# Chemistry of a Mixed-Charge Site: Antibody Variants Against a Rhodanese Domain

## The site and the starting binder

The target is a rhodanese domain-containing protein from bacterial candidate phyla, and the binder is an antibody Fv with one heavy-chain and one light-chain variable domain. Nothing here was tested at the bench: the structures and the effects on binding are all model predictions.

Target sequence: MKPKDLKSKITNKEEFILLDVREREEFEPENTIPGAQNMPMGKVFLEAAKGNLPKDKKIITICKKGGRCEIVARELEKKGYDIEHLEGGIDAWKEEAS

Starting binder: VH: EVQLQESGAELMKPGASVKISCKATGYIFTEAYMEWIKQRPGHSLEWIGEIRPRSGKTYYNEKVKGKVTFTADASSNTAYMQLSSLTSEDSAVYYCARNYSDDIYWGQGTTLTVSS VL: DIELTQSPATLSVTPGDSVSLSCRASQSIGMDVHWYQQKSHESPRLLIKYAFALESGIPSRFSGSGSGTDFTLSINSVETEDFGVYFCQQVLKKPSTFGGGTKLDIK

Residues are numbered sequentially along each chain as shown.

The site poses a problem of mixed chemistry. Basic target residues Lys64, Lys65 and Arg68 lie close to acidic Glu70, Asp91, Glu95 and Glu96, while Met41, Phe45 and Ile71 offer a greasy patch. A binder must therefore match charges of both signs and also bury hydrophobic surface.

In the starting model, the heavy-chain covered the charged region. Its Glu50 paired with target Lys65, and its Arg52 and Arg54 paired with target Glu95. The light-chain placed Met31, Tyr50, Phe52 and Ala53 on the greasy patch, with Asp32 paired to target Arg68. Each variant below was built on the best design so far, and its replacements were kept only if predicted binding improved.

## 1. Light-chain A53L

Applied to the best design so far, light-chain A53L was predicted to disfavor binding strongly, and it was not kept. Ala53, in CDR-L2, had packed on target Ile71. With Leu53 the model found no reliable placement for the binder, so there were no new contacts to compare. Leucine is also hydrophobic, so its larger size is the likelier problem.

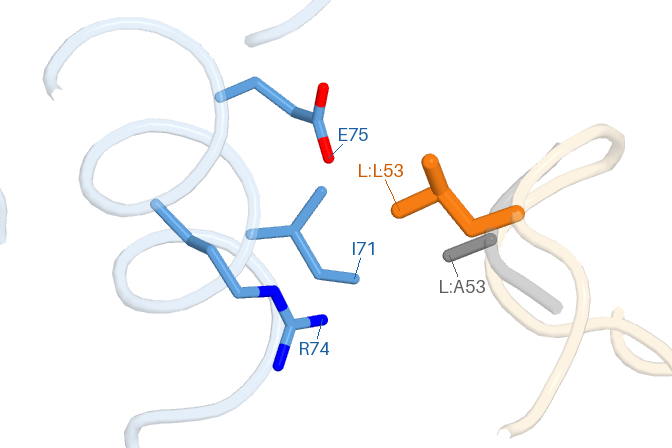
Light-chain A53L near target Ile71, Arg74 and Glu75, with the old side chain in gray, the new one in orange and target residues in blue. In every panel, a dashed line is a polar contact in that particular model; the text goes by what most predictions agree on, which may be fewer bonds.

## 2. Heavy-chain Y33I and D102G

Introduced into the binder, heavy-chain Y33I and D102G gave a predicted affinity that was badly compromised, and both were dropped. Tyr33, in CDR-H1, had packed on target Lys65 and hydrogen-bonded to target Asp91. Asp102, in CDR-H3, had hydrogen-bonded to the backbone of target Gly67. Neither isoleucine nor glycine has a polar side chain to replace those bonds, which may explain the loss, though the two effects cannot be separated.

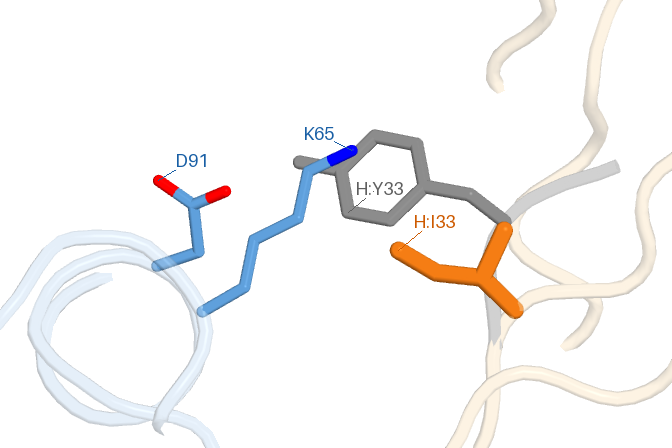
Heavy-chain Y33I near target Lys65 and Asp91.

## 3. Heavy-chain E35Q

Heavy-chain E35Q, binder against the target: a plain predicted regression from the best design so far, which stayed unchanged. Glu35, in CDR-H1, had only grazed target Lys65, and the variant yielded no dependable pose. Glutamine is similar in size but lacks the negative charge, a possible disadvantage near a lysine. So slight a contact does not fully explain the result.

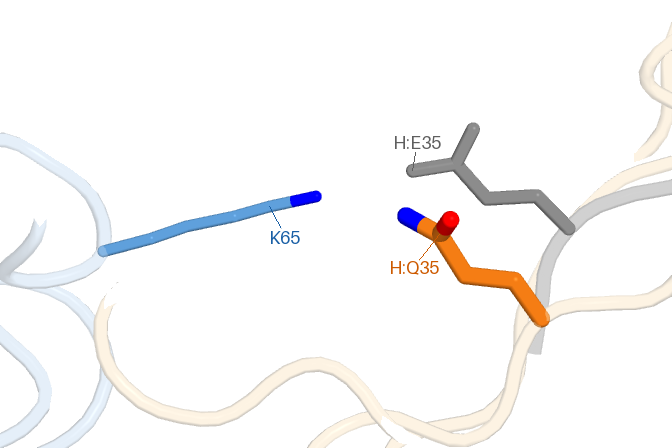
Heavy-chain E35Q near target Lys65.

## 4. Heavy-chain Y33V and S101Y, light-chain F52I

The predicted binding of the variant with heavy-chain Y33V and S101Y and light-chain F52I fell far below that of the best design so far, and none was retained. Tyr33 had contacted target Lys65 and Asp91. Ser101, in CDR-H3, had packed on target Gly66 and hydrogen-bonded to the backbone of Lys65. Light-chain Phe52 had covered target Phe45, Ile71 and Glu75. Valine cannot replace tyrosine's hydrogen bond, a plausible contribution, but three simultaneous changes leave the cause open.

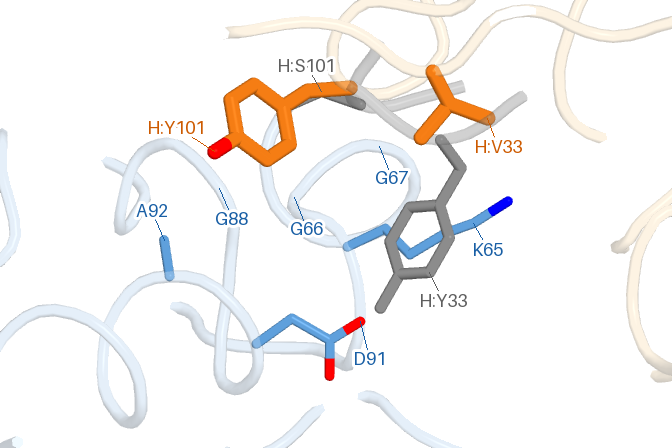
Heavy-chain S101Y and Y33V near target Lys65, Gly66, Gly67, Gly88, Asp91 and Ala92.

## 5. Heavy-chain N99Y, light-chain G30H and K49V

Applied to the best design so far, heavy-chain N99Y with light-chain G30H and K49V was predicted to disfavor binding strongly, and the set was discarded. All three original residues had made only marginal contacts: Asn99 with target Lys65, Gly30 with Glu23, and Lys49 with Ile71. Such weak contacts do not explain so large a loss, and the model offered no trustworthy new arrangement. Added bulk at positions 99 and 30 is one possible cause.

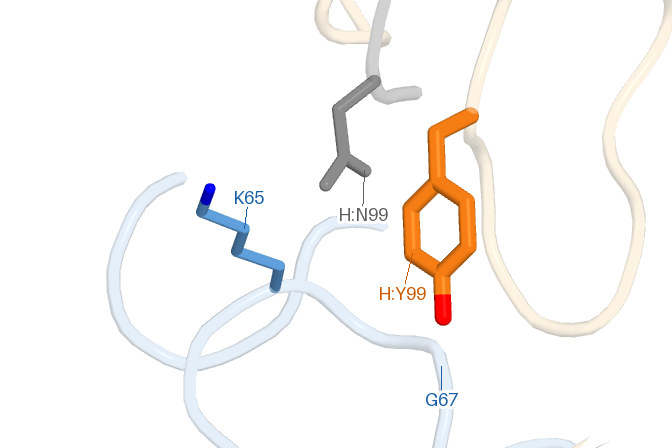
Heavy-chain N99Y near target Lys65 and Gly67.

## 6. Light-chain L92F

Introduced into the binder, light-chain L92F gave a predicted affinity that was severely compromised, so Leu92 remained. This CDR-L3 residue had packed against target Glu23 and Glu26. No credible pose emerged for Phe92. A larger aromatic ring probably gained little beside two acidic side chains, but the contacts alone cannot confirm that.

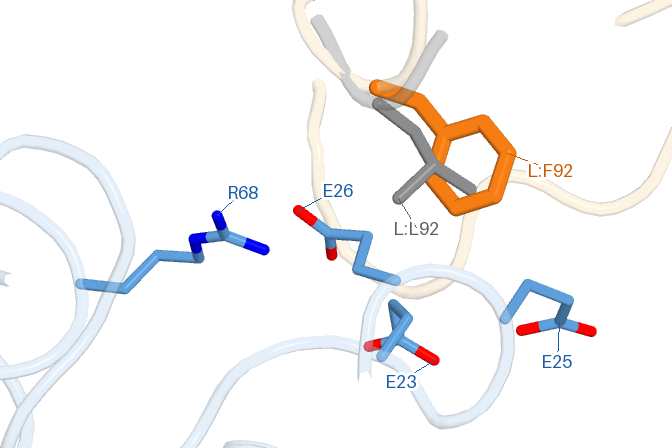
Light-chain L92F near target Glu23, Glu25, Glu26 and Arg68.

## 7. Light-chain G30L, D32N and Y50F

Light-chain G30L, D32N and Y50F, binder against the target: a large predicted regression from the best design so far, with nothing carried forward. Asp32 had formed a salt bridge with target Arg68, although it also sat near acidic Glu23 and Glu26. Tyr50 had packed on target Met41, Arg68 and Ile71, while Gly30 had barely met Glu23. Asparagine cannot form the salt bridge, a likely cost, but the three effects remain entangled.

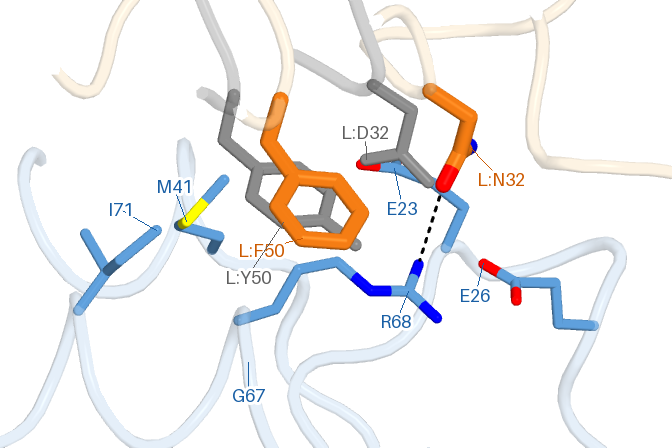
Light-chain Y50F and D32N near target Glu23, Glu26, Met41, Gly67, Arg68 and Ile71.

## 8. Heavy-chain S101T, light-chain G30T

The variant carrying heavy-chain S101T and light-chain G30T was predicted to underperform the best design so far by a wide margin, and neither change survived. Ser101 had packed on target Gly66 and bonded to the backbone of Lys65. Threonine keeps the hydroxyl group, so lost polarity is not an obvious explanation. Extra bulk at either position may have been harmful, but the model gave no settled complex with which to judge.

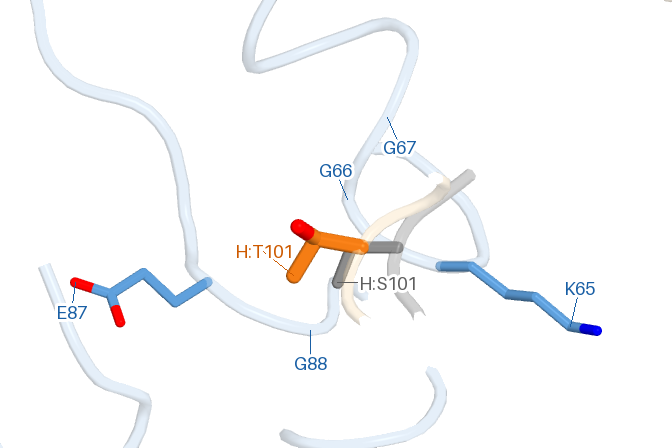
Heavy-chain S101T near target Lys65, Gly66, Gly67, Glu87 and Gly88.

## 9. Heavy-chain R52L

Applied to the best design so far, heavy-chain R52L was predicted to disfavor binding strongly, and Arg52 was restored. This CDR-H2 arginine had packed on target Glu95 and formed a salt bridge with it. Leucine has no charge with which to answer the glutamate, which probably accounts for much of the loss. The binder's new position could not be modelled with confidence.

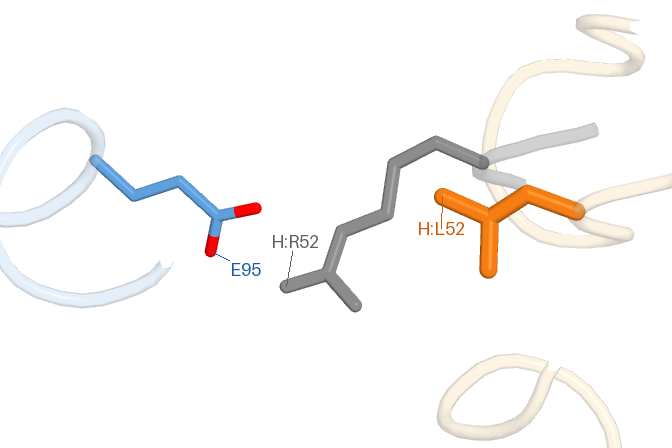
Heavy-chain R52L near target Glu95.

## 10. Light-chain Y50I and K93H

Introduced into the binder, light-chain Y50I and K93H gave a predicted affinity that was greatly compromised, and both were abandoned. Tyr50 had spanned target Met41, Arg68 and Ile71, while Lys93, in CDR-L3, had formed a salt bridge with target Glu25. Isoleucine lacks an aromatic ring, and histidine is less reliably charged than lysine. Either could have hurt, and the pair does not show which did.

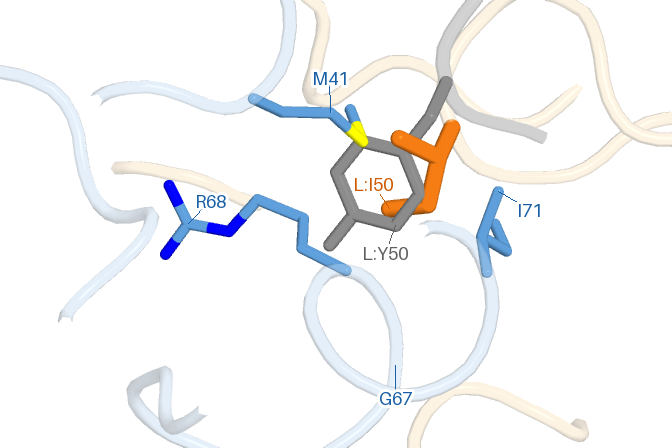
Light-chain Y50I near target Met41, Gly67, Arg68 and Ile71.

## 11. Heavy-chain D102S

Heavy-chain D102S, binder against the target: a large predicted improvement on the best design so far, and Ser102 was carried forward. Asp102 had packed on target Gly67 and bonded to its backbone. Ser102 instead packed on Gly67, Glu70 and Ile71, with hydrogen bonds to Glu70 from both its backbone and its side chain. Elsewhere, heavy-chain Glu31 gained a salt bridge with target Lys2, and Tyr100 a hydrogen bond to Glu87. An uncharged residue probably suited the approach to Glu70 in this arrangement.

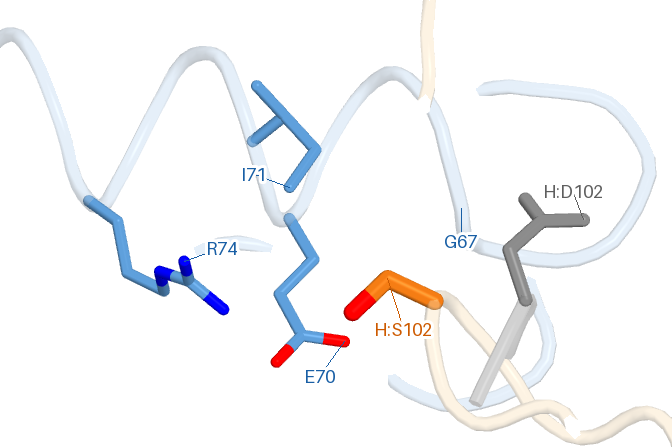
Heavy-chain D102S near target Gly67, Glu70, Ile71 and Arg74, with the old binder laid onto the new pose.

## 12. Heavy-chain Y33R

The heavy-chain Y33R variant was predicted to bind far less well than the best design so far, and Tyr33 stayed. The tyrosine had packed on target Lys65 and Asp91 and hydrogen-bonded to Asp91. Arginine could in principle attract the aspartate, but it would also bring positive charge towards Lys65, which may have outweighed that benefit. No firm pose was available to test the idea.

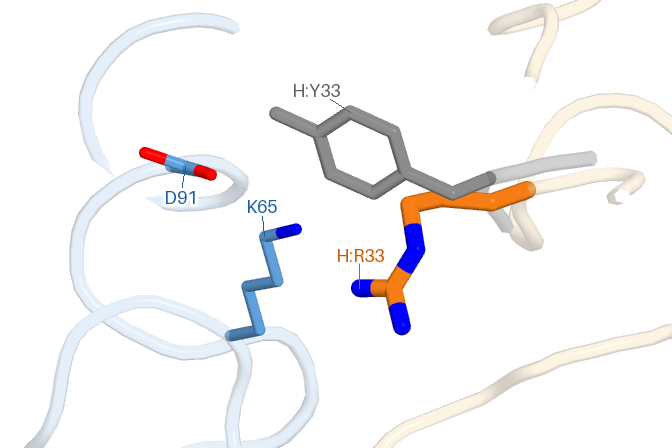
Heavy-chain Y33R near target Lys65 and Asp91.

## 13. Heavy-chain Y33W, light-chain F52L and L92I

Applied to the best design so far, heavy-chain Y33W with light-chain F52L and L92I was predicted to disfavor binding strongly, and all three were rejected. Tyr33 had contacted target Lys65 and Asp91, Phe52 had packed on Phe45, Ile71 and Glu75, and Leu92 had touched Glu23. Replacing Phe52 with leucine removed an aromatic ring from the greasy patch, a possible cost. The combination isolates no single cause.

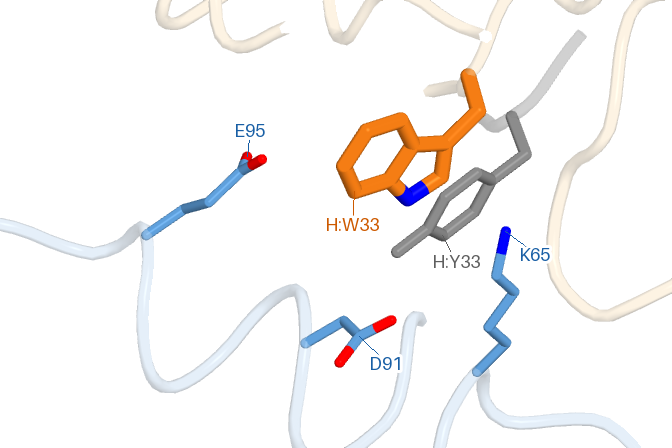
Heavy-chain Y33W near target Lys65, Asp91 and Glu95.

## 14. Heavy-chain S55R and S101N

Introduced into the binder, heavy-chain S55R and S101N gave a predicted affinity that was plainly improved, and both were carried forward. Ser55, in CDR-H2, had made no steady target contact, whereas Arg55 hydrogen-bonded to the backbone of Glu95. Asn101 kept the packing on target Gly66 and the bond to the backbone of Gly88, but lost a backbone-to-backbone bond with Lys65. The new Arg55 contact is a likely contributor, though the pair was never separated.

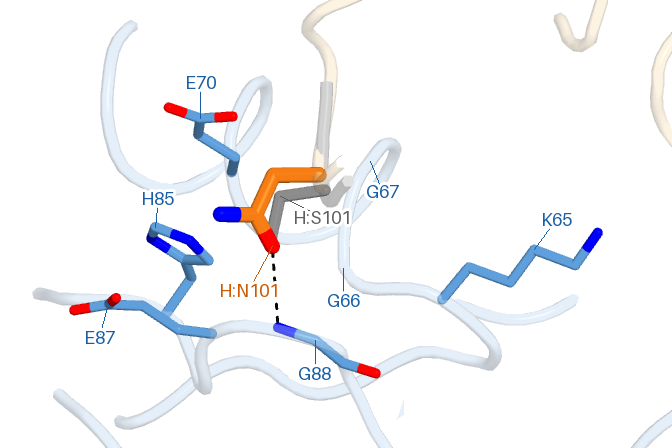
Heavy-chain S101N near target Lys65, Gly66, Gly67, Glu70, His85, Glu87 and Gly88.

## 15. Heavy-chain S102D, light-chain M31F

Heavy-chain S102D with light-chain M31F, binder against the target: a large predicted regression from the best design so far, which kept Ser102 and Met31. Asp102 regained the bond to the backbone of target Gly67 but lost both hydrogen bonds to Glu70. Phe31, in CDR-L1, still packed on target Met41 and Gly42 but no longer on Phe45. These losses fit a weaker complex without clearly explaining the size of the drop.

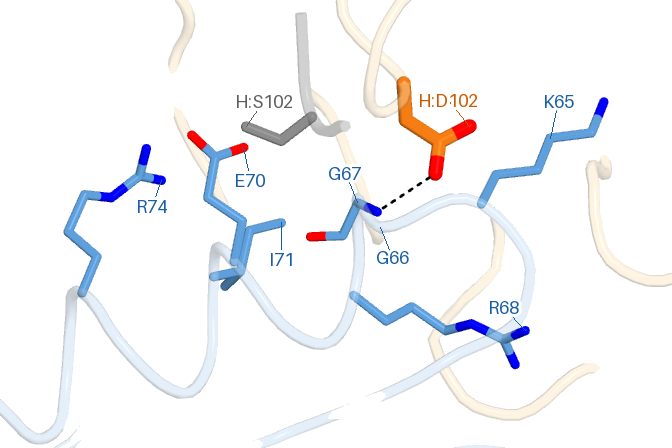
Heavy-chain S102D near target Lys65, Gly66, Gly67, Arg68, Glu70, Ile71 and Arg74.

## 16. Heavy-chain S102D, light-chain M31F and K94E

The variant with heavy-chain S102D and light-chain M31F and K94E was predicted to outperform the best design so far plainly, and all three were carried forward. Asp102 packed on target Lys65 and Gly67 and bonded to the Gly67 backbone, and Phe31 packed on Met41. Lys94, in CDR-L3, had sat near like-charged Lys65, whereas Glu94 made no steady contact. K94E was the only difference from the preceding variant, so it made the other two changes workable, probably by relieving charge repulsion.

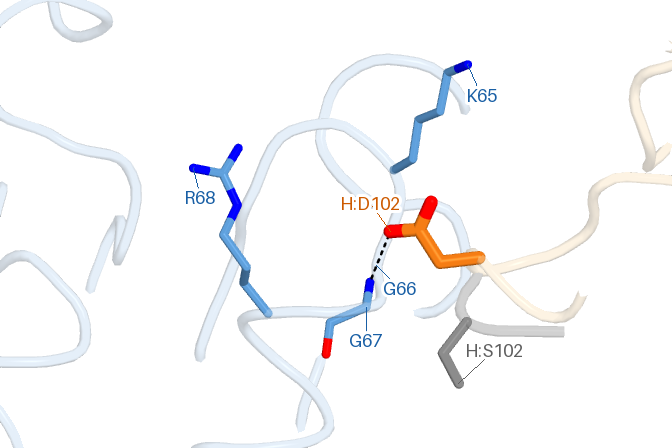
Heavy-chain S102D near target Lys65, Gly66, Gly67 and Arg68, with the old binder laid onto the new pose.

## 17. Heavy-chain T30N and Y33R, light-chain Y50Q

Applied to the best design so far, heavy-chain T30N and Y33R with light-chain Y50Q was predicted to disfavor binding strongly, and none was adopted. Thr30 had made no steady contact. Tyr33 had packed on target Lys65 and Glu95, and Tyr50 on Gly67, Arg68 and Ile71. Y33R had already been costly alone in an earlier background, and glutamine lacks tyrosine's aromatic surface, so either could have contributed.

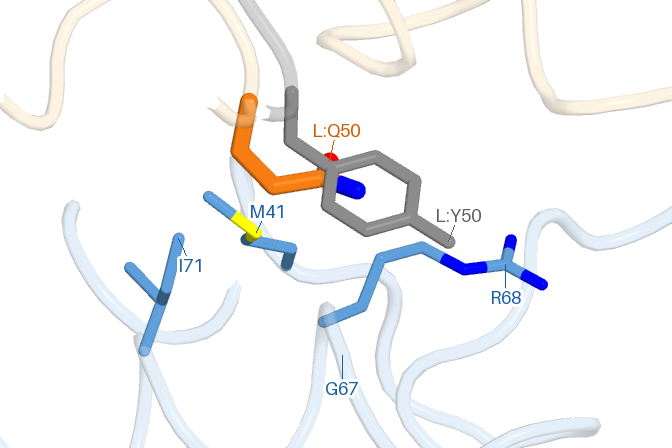
Light-chain Y50Q near target Met41, Gly67, Arg68 and Ile71.

## 18. Heavy-chain D102S

Introduced into the binder, heavy-chain D102S gave a predicted affinity that was plainly compromised, and Asp102 was kept. Asp102 had packed on target Lys65 and Gly67 and bonded to the Gly67 backbone, but Ser102 only brushed Gly67. Arg52 recovered its salt bridge with target Glu95, yet this did not compensate. Loss of a negative charge beside Lys65 is a plausible reason. The same replacement had helped in the starting background, so its value depended on its surroundings.

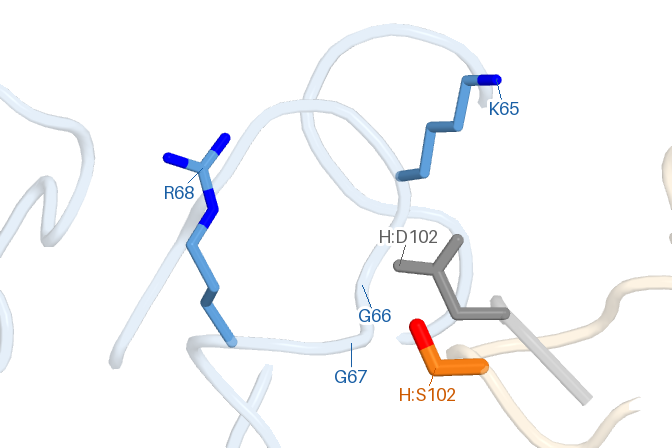
Heavy-chain D102S near target Lys65, Gly66, Gly67 and Arg68.

## The best design overall

The best design overall was the one reached with variant 16. It differed from the starting binder by heavy-chain S55R and S101N and light-chain M31F and K94E, with heavy-chain position 102 back to aspartate. Its predicted binding was far better than the starting design's.

Final binder: VH: EVQLQESGAELMKPGASVKISCKATGYIFTEAYMEWIKQRPGHSLEWIGEIRPRRGKTYYNEKVKGKVTFTADASSNTAYMQLSSLTSEDSAVYYCARNYNDDIYWGQGTTLTVSS VL: DIELTQSPATLSVTPGDSVSLSCRASQSIGFDVHWYQQKSHESPRLLIKYAFALESGIPSRFSGSGSGTDFTLSINSVETEDFGVYFCQQVLKEPSTFGGGTKLDIK

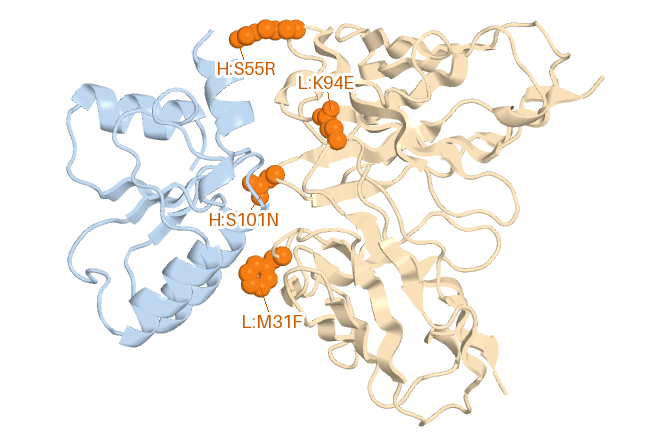
The whole final complex, with the target in pale blue, the binder in pale orange and the side chains that differ from the start shown as orange spheres.

## What this target wants from a binder

The predictions favored a heavy-chain that answers each charge with its opposite. Glu50 paired with target Lys65, while Arg52 and Arg54 faced the acidic group of Asp91, Glu95 and Glu96. Losing the charge of Arg52 was costly on its own. Arg55 probably added to this region, although it was tested only together with Asn101. Tyrosine was favored at position 33: arginine failed alone, while isoleucine, valine and tryptophan failed only in combinations.

In CDR-H3, position 101 accepted asparagine alongside S55R, but threonine and tyrosine appeared only in failed sets. Position 102 had no fixed preference. Serine was better in the starting background, aspartate in the final one, and glycine was tried only within a failed pair.

On the light-chain, the predictions favored a compact hydrophobic surface over target Met41 and Ile71. Ala53 should stay small, since leucine was harmful alone. Tyr50 and Phe52 are best kept aromatic, a cautious lesson because every replacement there came with others. Leu92 should not become phenylalanine. Asp32 offers a useful partner for target Arg68, though its replacement was never isolated. At position 94, positive charge near target Lys64 and Lys65 is best avoided, and the clearest support is that K94E rescued an otherwise unfavorable pair of changes.